# Minibinder mutants against a Prochlorococcus DUF1257 protein

The target is a DUF1257 domain-containing protein from Prochlorococcus.

Target sequence: MSHFSTIKTQLREAEPLIKAITQLGYEINKEEKFVKGYNGQFTAVDISMDLPEDTKVGFKWDNNSNAYELVTDLDLWKFNIPVERFISKVTQMYAYHTIISKTEDDGYQIVEQKNKNDGSIELVLTKWES

Starting binder: MKKLILEIVFPSPDDEATYRASLKSAEEAAAAGANKEFLLELVSLLPAVLFRFEFEEEDEEEQ

Every structure here, and every gain, loss or tie, is a computational estimate rather than a measurement.

## 1. L6I+F38L

Binder L6, in the first strand, pairs its backbone with target L123 and touches L123 and L125. Binder F38, in the second helix, rests against target K102, T103, D106 and Y108. The mutant gives a large gain in predicted affinity and becomes the running best. I6 keeps the pairing and reaches target I99, L38 releases Y108, and binder N35 gains a hydrogen bond to target D106. Both side chains may fit better, but their contributions cannot be separated.

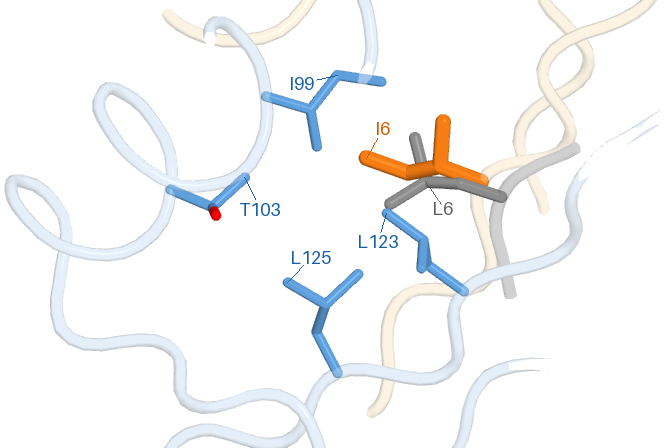
L6I, with the old side chain gray, the new one orange, and target I99, T103, L123 and L125 blue. These views use one predicted model apiece and draw its polar contacts as dashes; the text goes by what most predictions agree on, which may be fewer bonds.

## 2. M1L+P47N

Binder M1 touches target T126 and W128, and binder loop residue P47 touches target Q10. Under these mutations, predicted affinity moves downward. L1 keeps both partners, while N47 only grazes Q10. Losing proline's rigidity may loosen the loop.

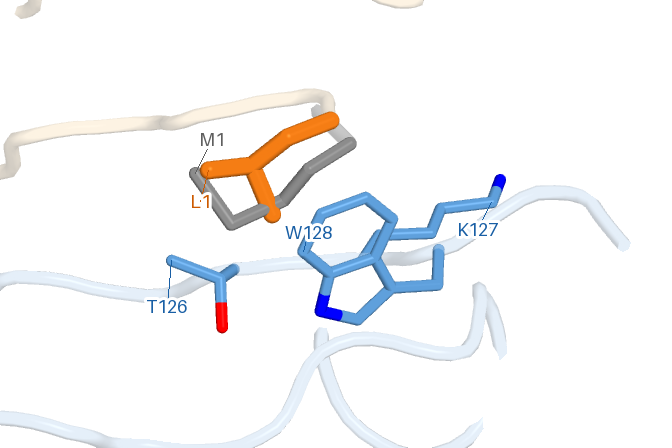
M1L beside target T126, K127 and W128.

## 3. I6L+N35E

Binder I6 contacts target I99 and L125, while binder loop residue N35 hydrogen-bonds to target D106. This mutant probably binds much less strongly. L6 loses L125. E35 gains a salt bridge to target K127 and a hydrogen bond to Y108, but brings its negative charge near D106. Repulsion, leucine's shape or both could be responsible.

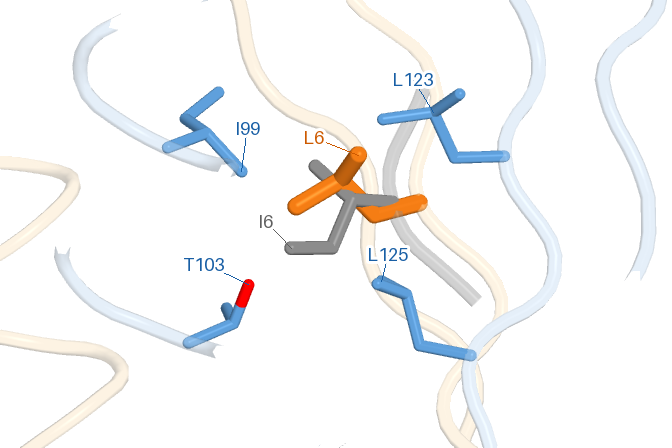
I6L among target I99, T103, L123 and L125.

## 4. L4R+I8N

In the binder's first strand, L4 touches target Y108, and I8 nestles among target A95, Y96, I99 and I121. The result is a large loss of predicted affinity. No reliable arrangement of the complex emerges, so the new contacts are unknown. Polar side chains plausibly suit these largely nonpolar patches poorly.

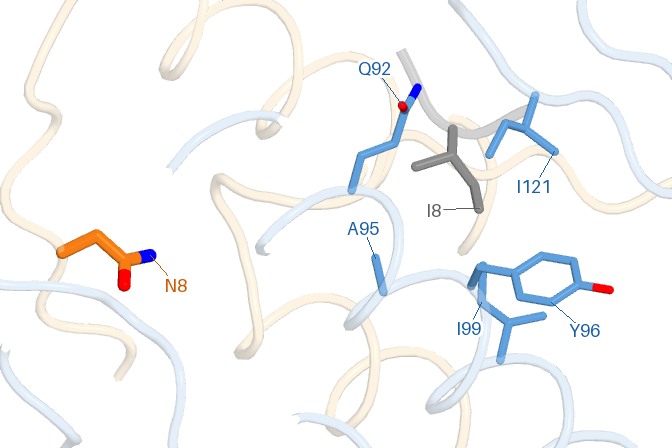
I8N laid onto the running best's pose, with target Q92, A95, Y96, I99 and I121.

## 5. I6K

Binder I6, lying against target I99 and L125, becomes lysine. Under this single mutation, predicted affinity falls sharply. The binder cannot be placed with confidence, but burying a charge among hydrophobic residues is the likely cost.

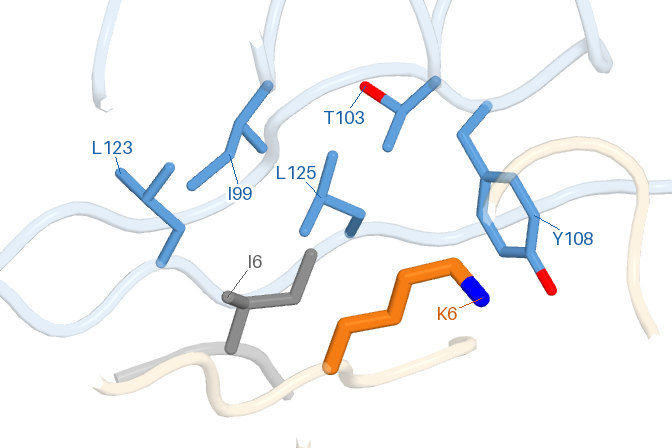
I6K laid onto the running best's pose, with target I99, Y108, L123 and L125.

## 6. F10S+L42G

Binder F10 touches target G119, and L42, in the binder's second helix, touches target I99 and K102. The mutant is expected to bind far less strongly. S10 still meets G119, but G42 has no lasting partner, and binder I8 stops packing against target I121. Glycine probably removes hydrophobic cover and weakens the helix, though F10S may contribute too.

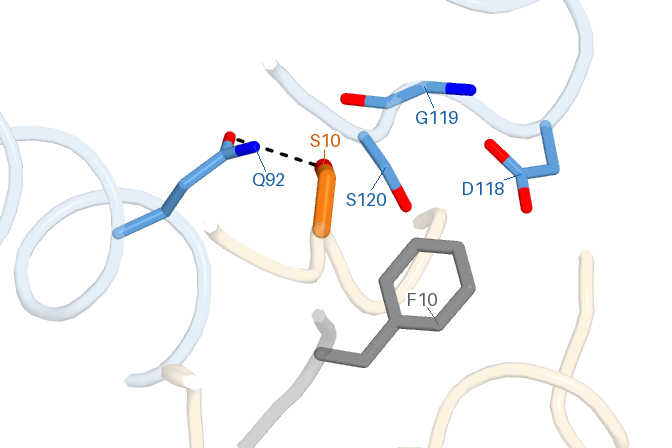
F10S near target Q92, D118, G119 and S120.

## 7. L4K+E7D

Binder L4 pairs its backbone with target L125, while binder E7 forms a salt bridge with target K116 and a hydrogen bond with S120. Predicted affinity shows a large loss. The binder shifts: K4 pairs with target K127 and forms a salt bridge with E129, while D7 sits near the like-charged target E122. The strand seems to slip into a poorer register.

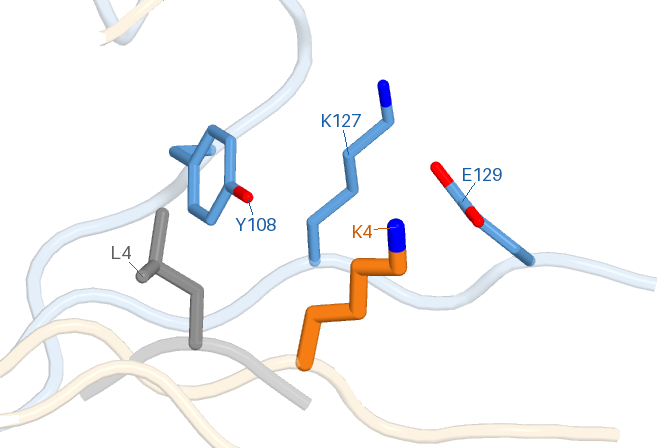
L4K, with the old binder laid onto the new pose, near target Y108, K127 and E129.

## 8. D15S

D15, in the binder's first helix, only brushes target Q10. Under D15S, predicted affinity hardly moves, and the running best stands. S15 makes no stable contact, and contacts along the binder's first strand are both gained and lost. Aspartate apparently contributes little here.

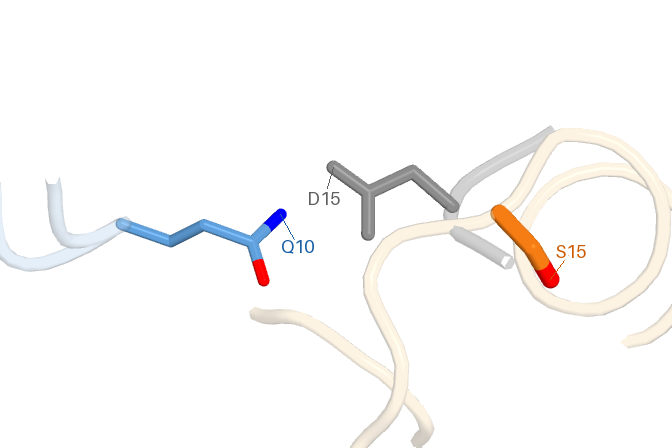
D15S near target Q10.

## 9. F51L

F51, in the binder's second strand, leans on target I99. The mutant is predicted to bind more strongly and becomes the running best. L51 scarcely reaches I99, but binder I8 gains a backbone hydrogen bond to target Q92, and binder L45 meets target T98 and K102. The benefit looks indirect, perhaps because leucine lets its neighbors settle.

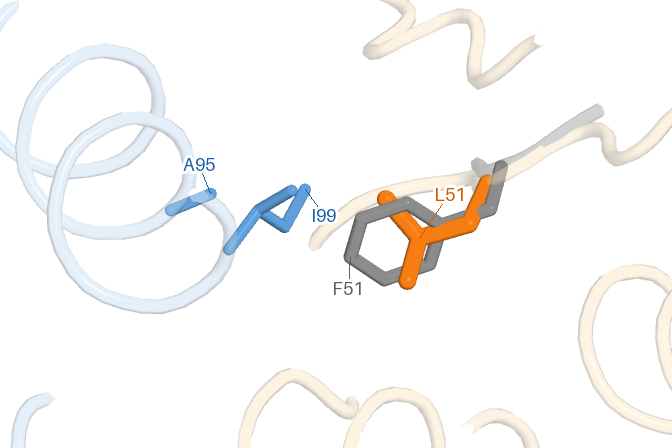
F51L beside target A95 and I99.

## 10. I6A+E62G

Binder I6 touches target I99 and L125, whereas E62, in the binder's tail, has no regular partner. The outcome is parity in predicted affinity, and neither mutation is kept. A6 retains only the backbone pairing, and G62 stays free. New contacts from binder L4 to target L125 and binder L42 to target T98 may offset the lost bulk.

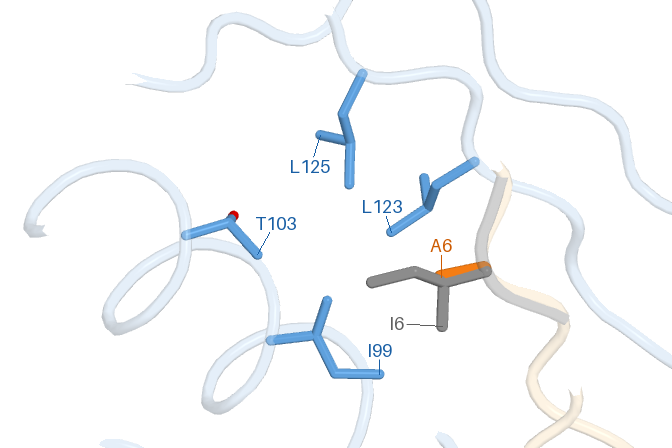
I6A among target I99, T103, L123 and L125.

## 11. I6M+E57L

Binder I6 again starts against target I99 and L125, while E57, in the binder's second strand, makes no lasting contact. Under this pair, computed affinity declines. M6 keeps I99 but loses L125, and L57 remains unengaged. The longer methionine may fit awkwardly, although an effect of E57L cannot be excluded.

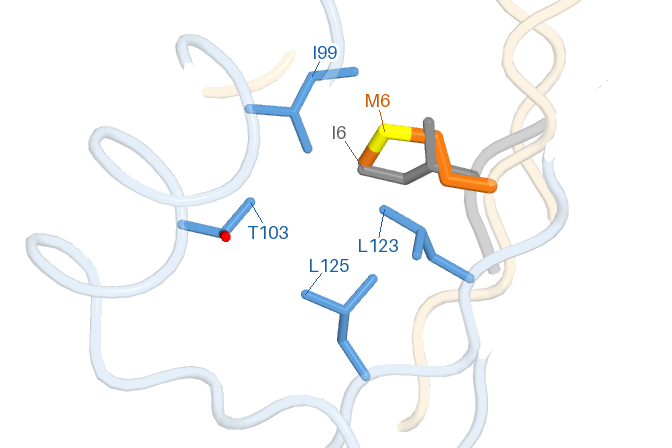
I6M among target I99, T103, L123 and L125.

## 12. V9G+D15I

Binder V9 skims target Q92 and S120, and binder D15 skims target Q10. The mutant is expected to bind more strongly and becomes the running best. G9 makes a backbone hydrogen bond to Q92, I15 rests against Q10, and binder I8 reaches target L123. Glycine may let the strand adjust, while isoleucine offers packing that aspartate and serine lack. Either could explain the gain.

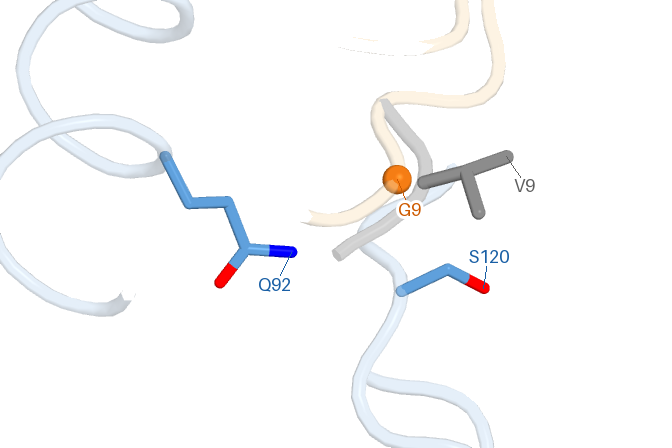
V9G beside target Q92 and S120.

## 13. K2M+E7Q

Binder K2 and E7 form salt bridges with target E129 and K116, respectively. Predicted affinity comes out level, leaving the running best unchanged. M2 keeps its backbone pairing with target K127, and Q7 hydrogen-bonds to target E122. Both bridges seem replaceable, perhaps because the new contacts compensate.

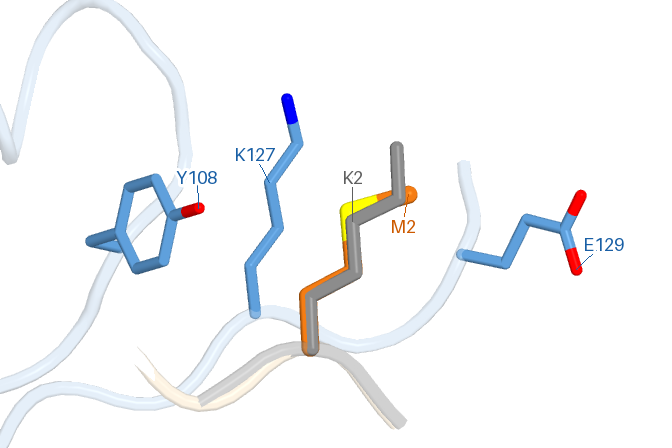
K2M near target Y108, K127 and E129.

## 14. M1V+E7I

Binder M1 lies against target T126 and W128, and binder E7 engages target K116 and S120, close to the acidic D118. Under these mutations, modelled affinity barely moves, and neither is kept. V1 holds the same partners, while I7 touches target E122. Relief of repulsion from D118 may balance the lost polar bonds.

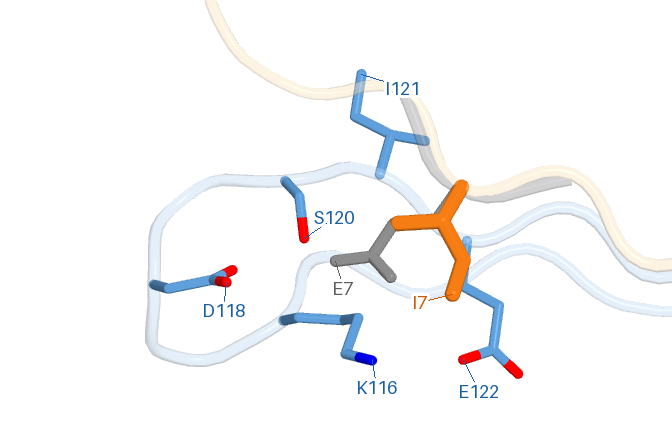
E7I near target K116, D118, S120 and E122.

## 15. I5T+L42I

Binder I5 touches target E122 and V124, and binder L42 touches target I99 and K102. The mutant is predicted to bind about as strongly and is not carried forward. T5 loses V124, while I42 keeps both partners. Position 42 appears to accept either aliphatic shape.

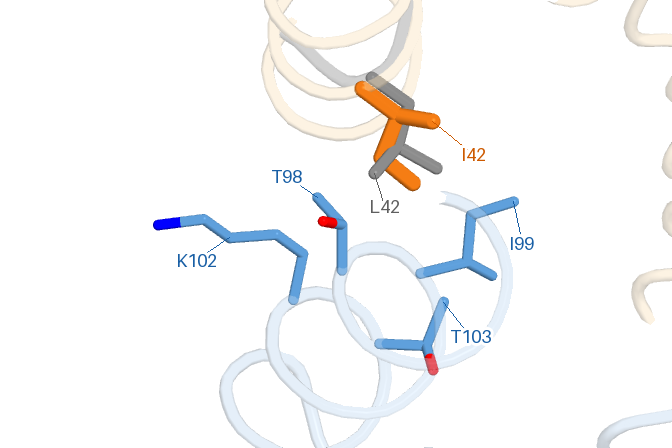
L42I beside target T98, I99, K102 and T103.

## 16. L38Y+L51I

Binder L38 sits among target K102, T103, D106 and Y108, and binder L51 lightly touches target I99. A large loss of predicted affinity follows. Y38 hydrogen-bonds to T103 but leaves Y108, and I51 remains marginal. Binder G9 loses its bond to target Q92, and binder I15 its packing against target Q10. The ring may disturb the binder's seating, though L51I could share the blame.

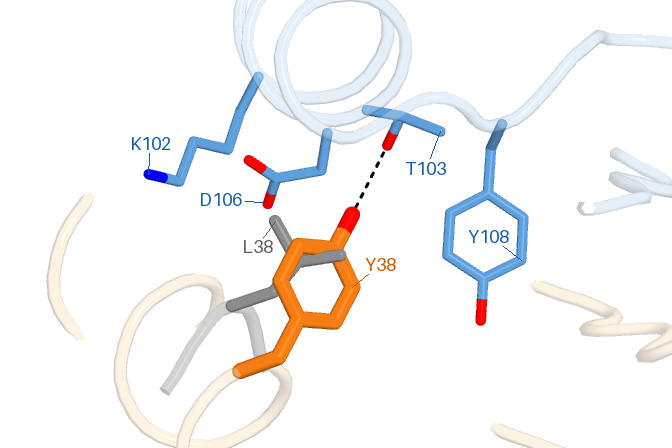
L38Y among target K102, T103, D106 and Y108.

## 17. K2V+L42P

Binder K2 forms a salt bridge with target E129, and binder L42 covers target I99 and K102. Under this pair, predicted affinity drops steeply. V2 loses the bridge but touches target Y108 and E129, while P42 loses I99. Since the bridge appears replaceable in mutant 13, distortion of the helix by proline is the likelier cause.

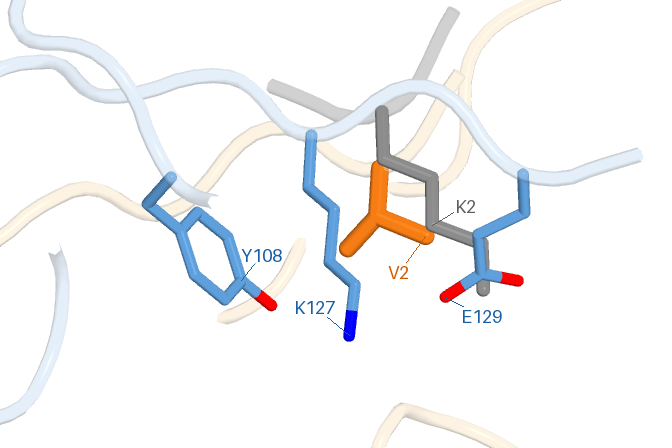
K2V near target Y108, K127 and E129.

## 18. E60H

E60, in the binder's tail, has no persistent target partner. The mutant is expected to bind about as strongly, so the running best stands. H60 touches target W128, but such a contact from a presumably mobile tail seems to add little.

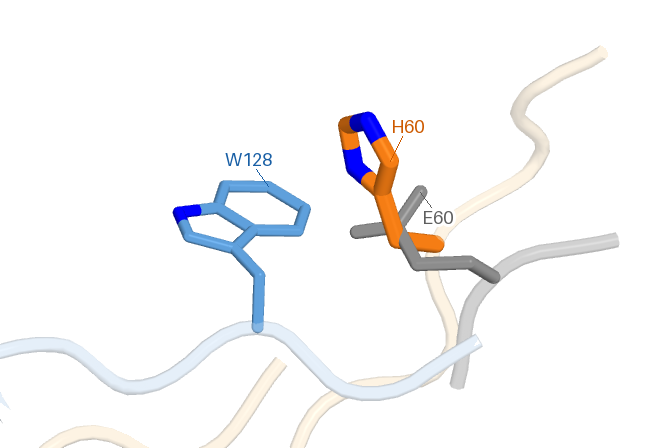
E60H beside target W128.

## The overall best

The overall best carries L6I+V9G+D15I+F38L+F51L. It is predicted to bind far more strongly than the start, and its interface is modelled with confidence.

Final binder: MKKLIIEIGFPSPDIEATYRASLKSAEEAAAAGANKELLLELVSLLPAVLLRFEFEEEDEEEQ

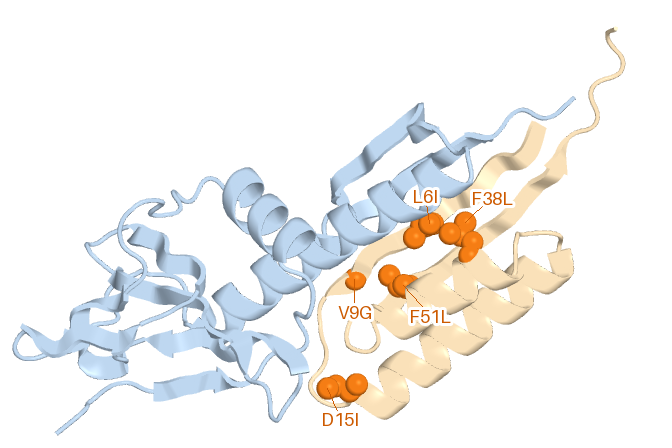
The whole final complex, with the target pale blue, the binder pale orange, and side chains that differ from the start as orange spheres.

## What this target wants from a binder

The predictions favor a binder strand whose positions 2, 4, 6 and 8 pair with the backbone of target K127, L125, L123 and I121. They favor hydrophobic side chains at 4, 6 and 8. At 6, fit seems to matter more than bulk: isoleucine and alanine both serve, whereas leucine and methionine appear in lower-ranked designs, always alongside another change. Binder positions 2, 5 and 7 look more permissive.

On the binder's second helix, the predictions favor leucine at 38 and leucine or isoleucine at 42, covering the target helix from I99 to D106. They also prefer leucine to phenylalanine at binder position 51, and favor binder G9 together with I15, facing target Q92 and Q10.

The clearest thing to avoid is lysine at binder position 6. With less certainty, because the mutations come in pairs, the predictions also disfavor positive charge at 4, asparagine at 8, glutamate at 35, an aromatic ring at 38, and glycine or proline at 42.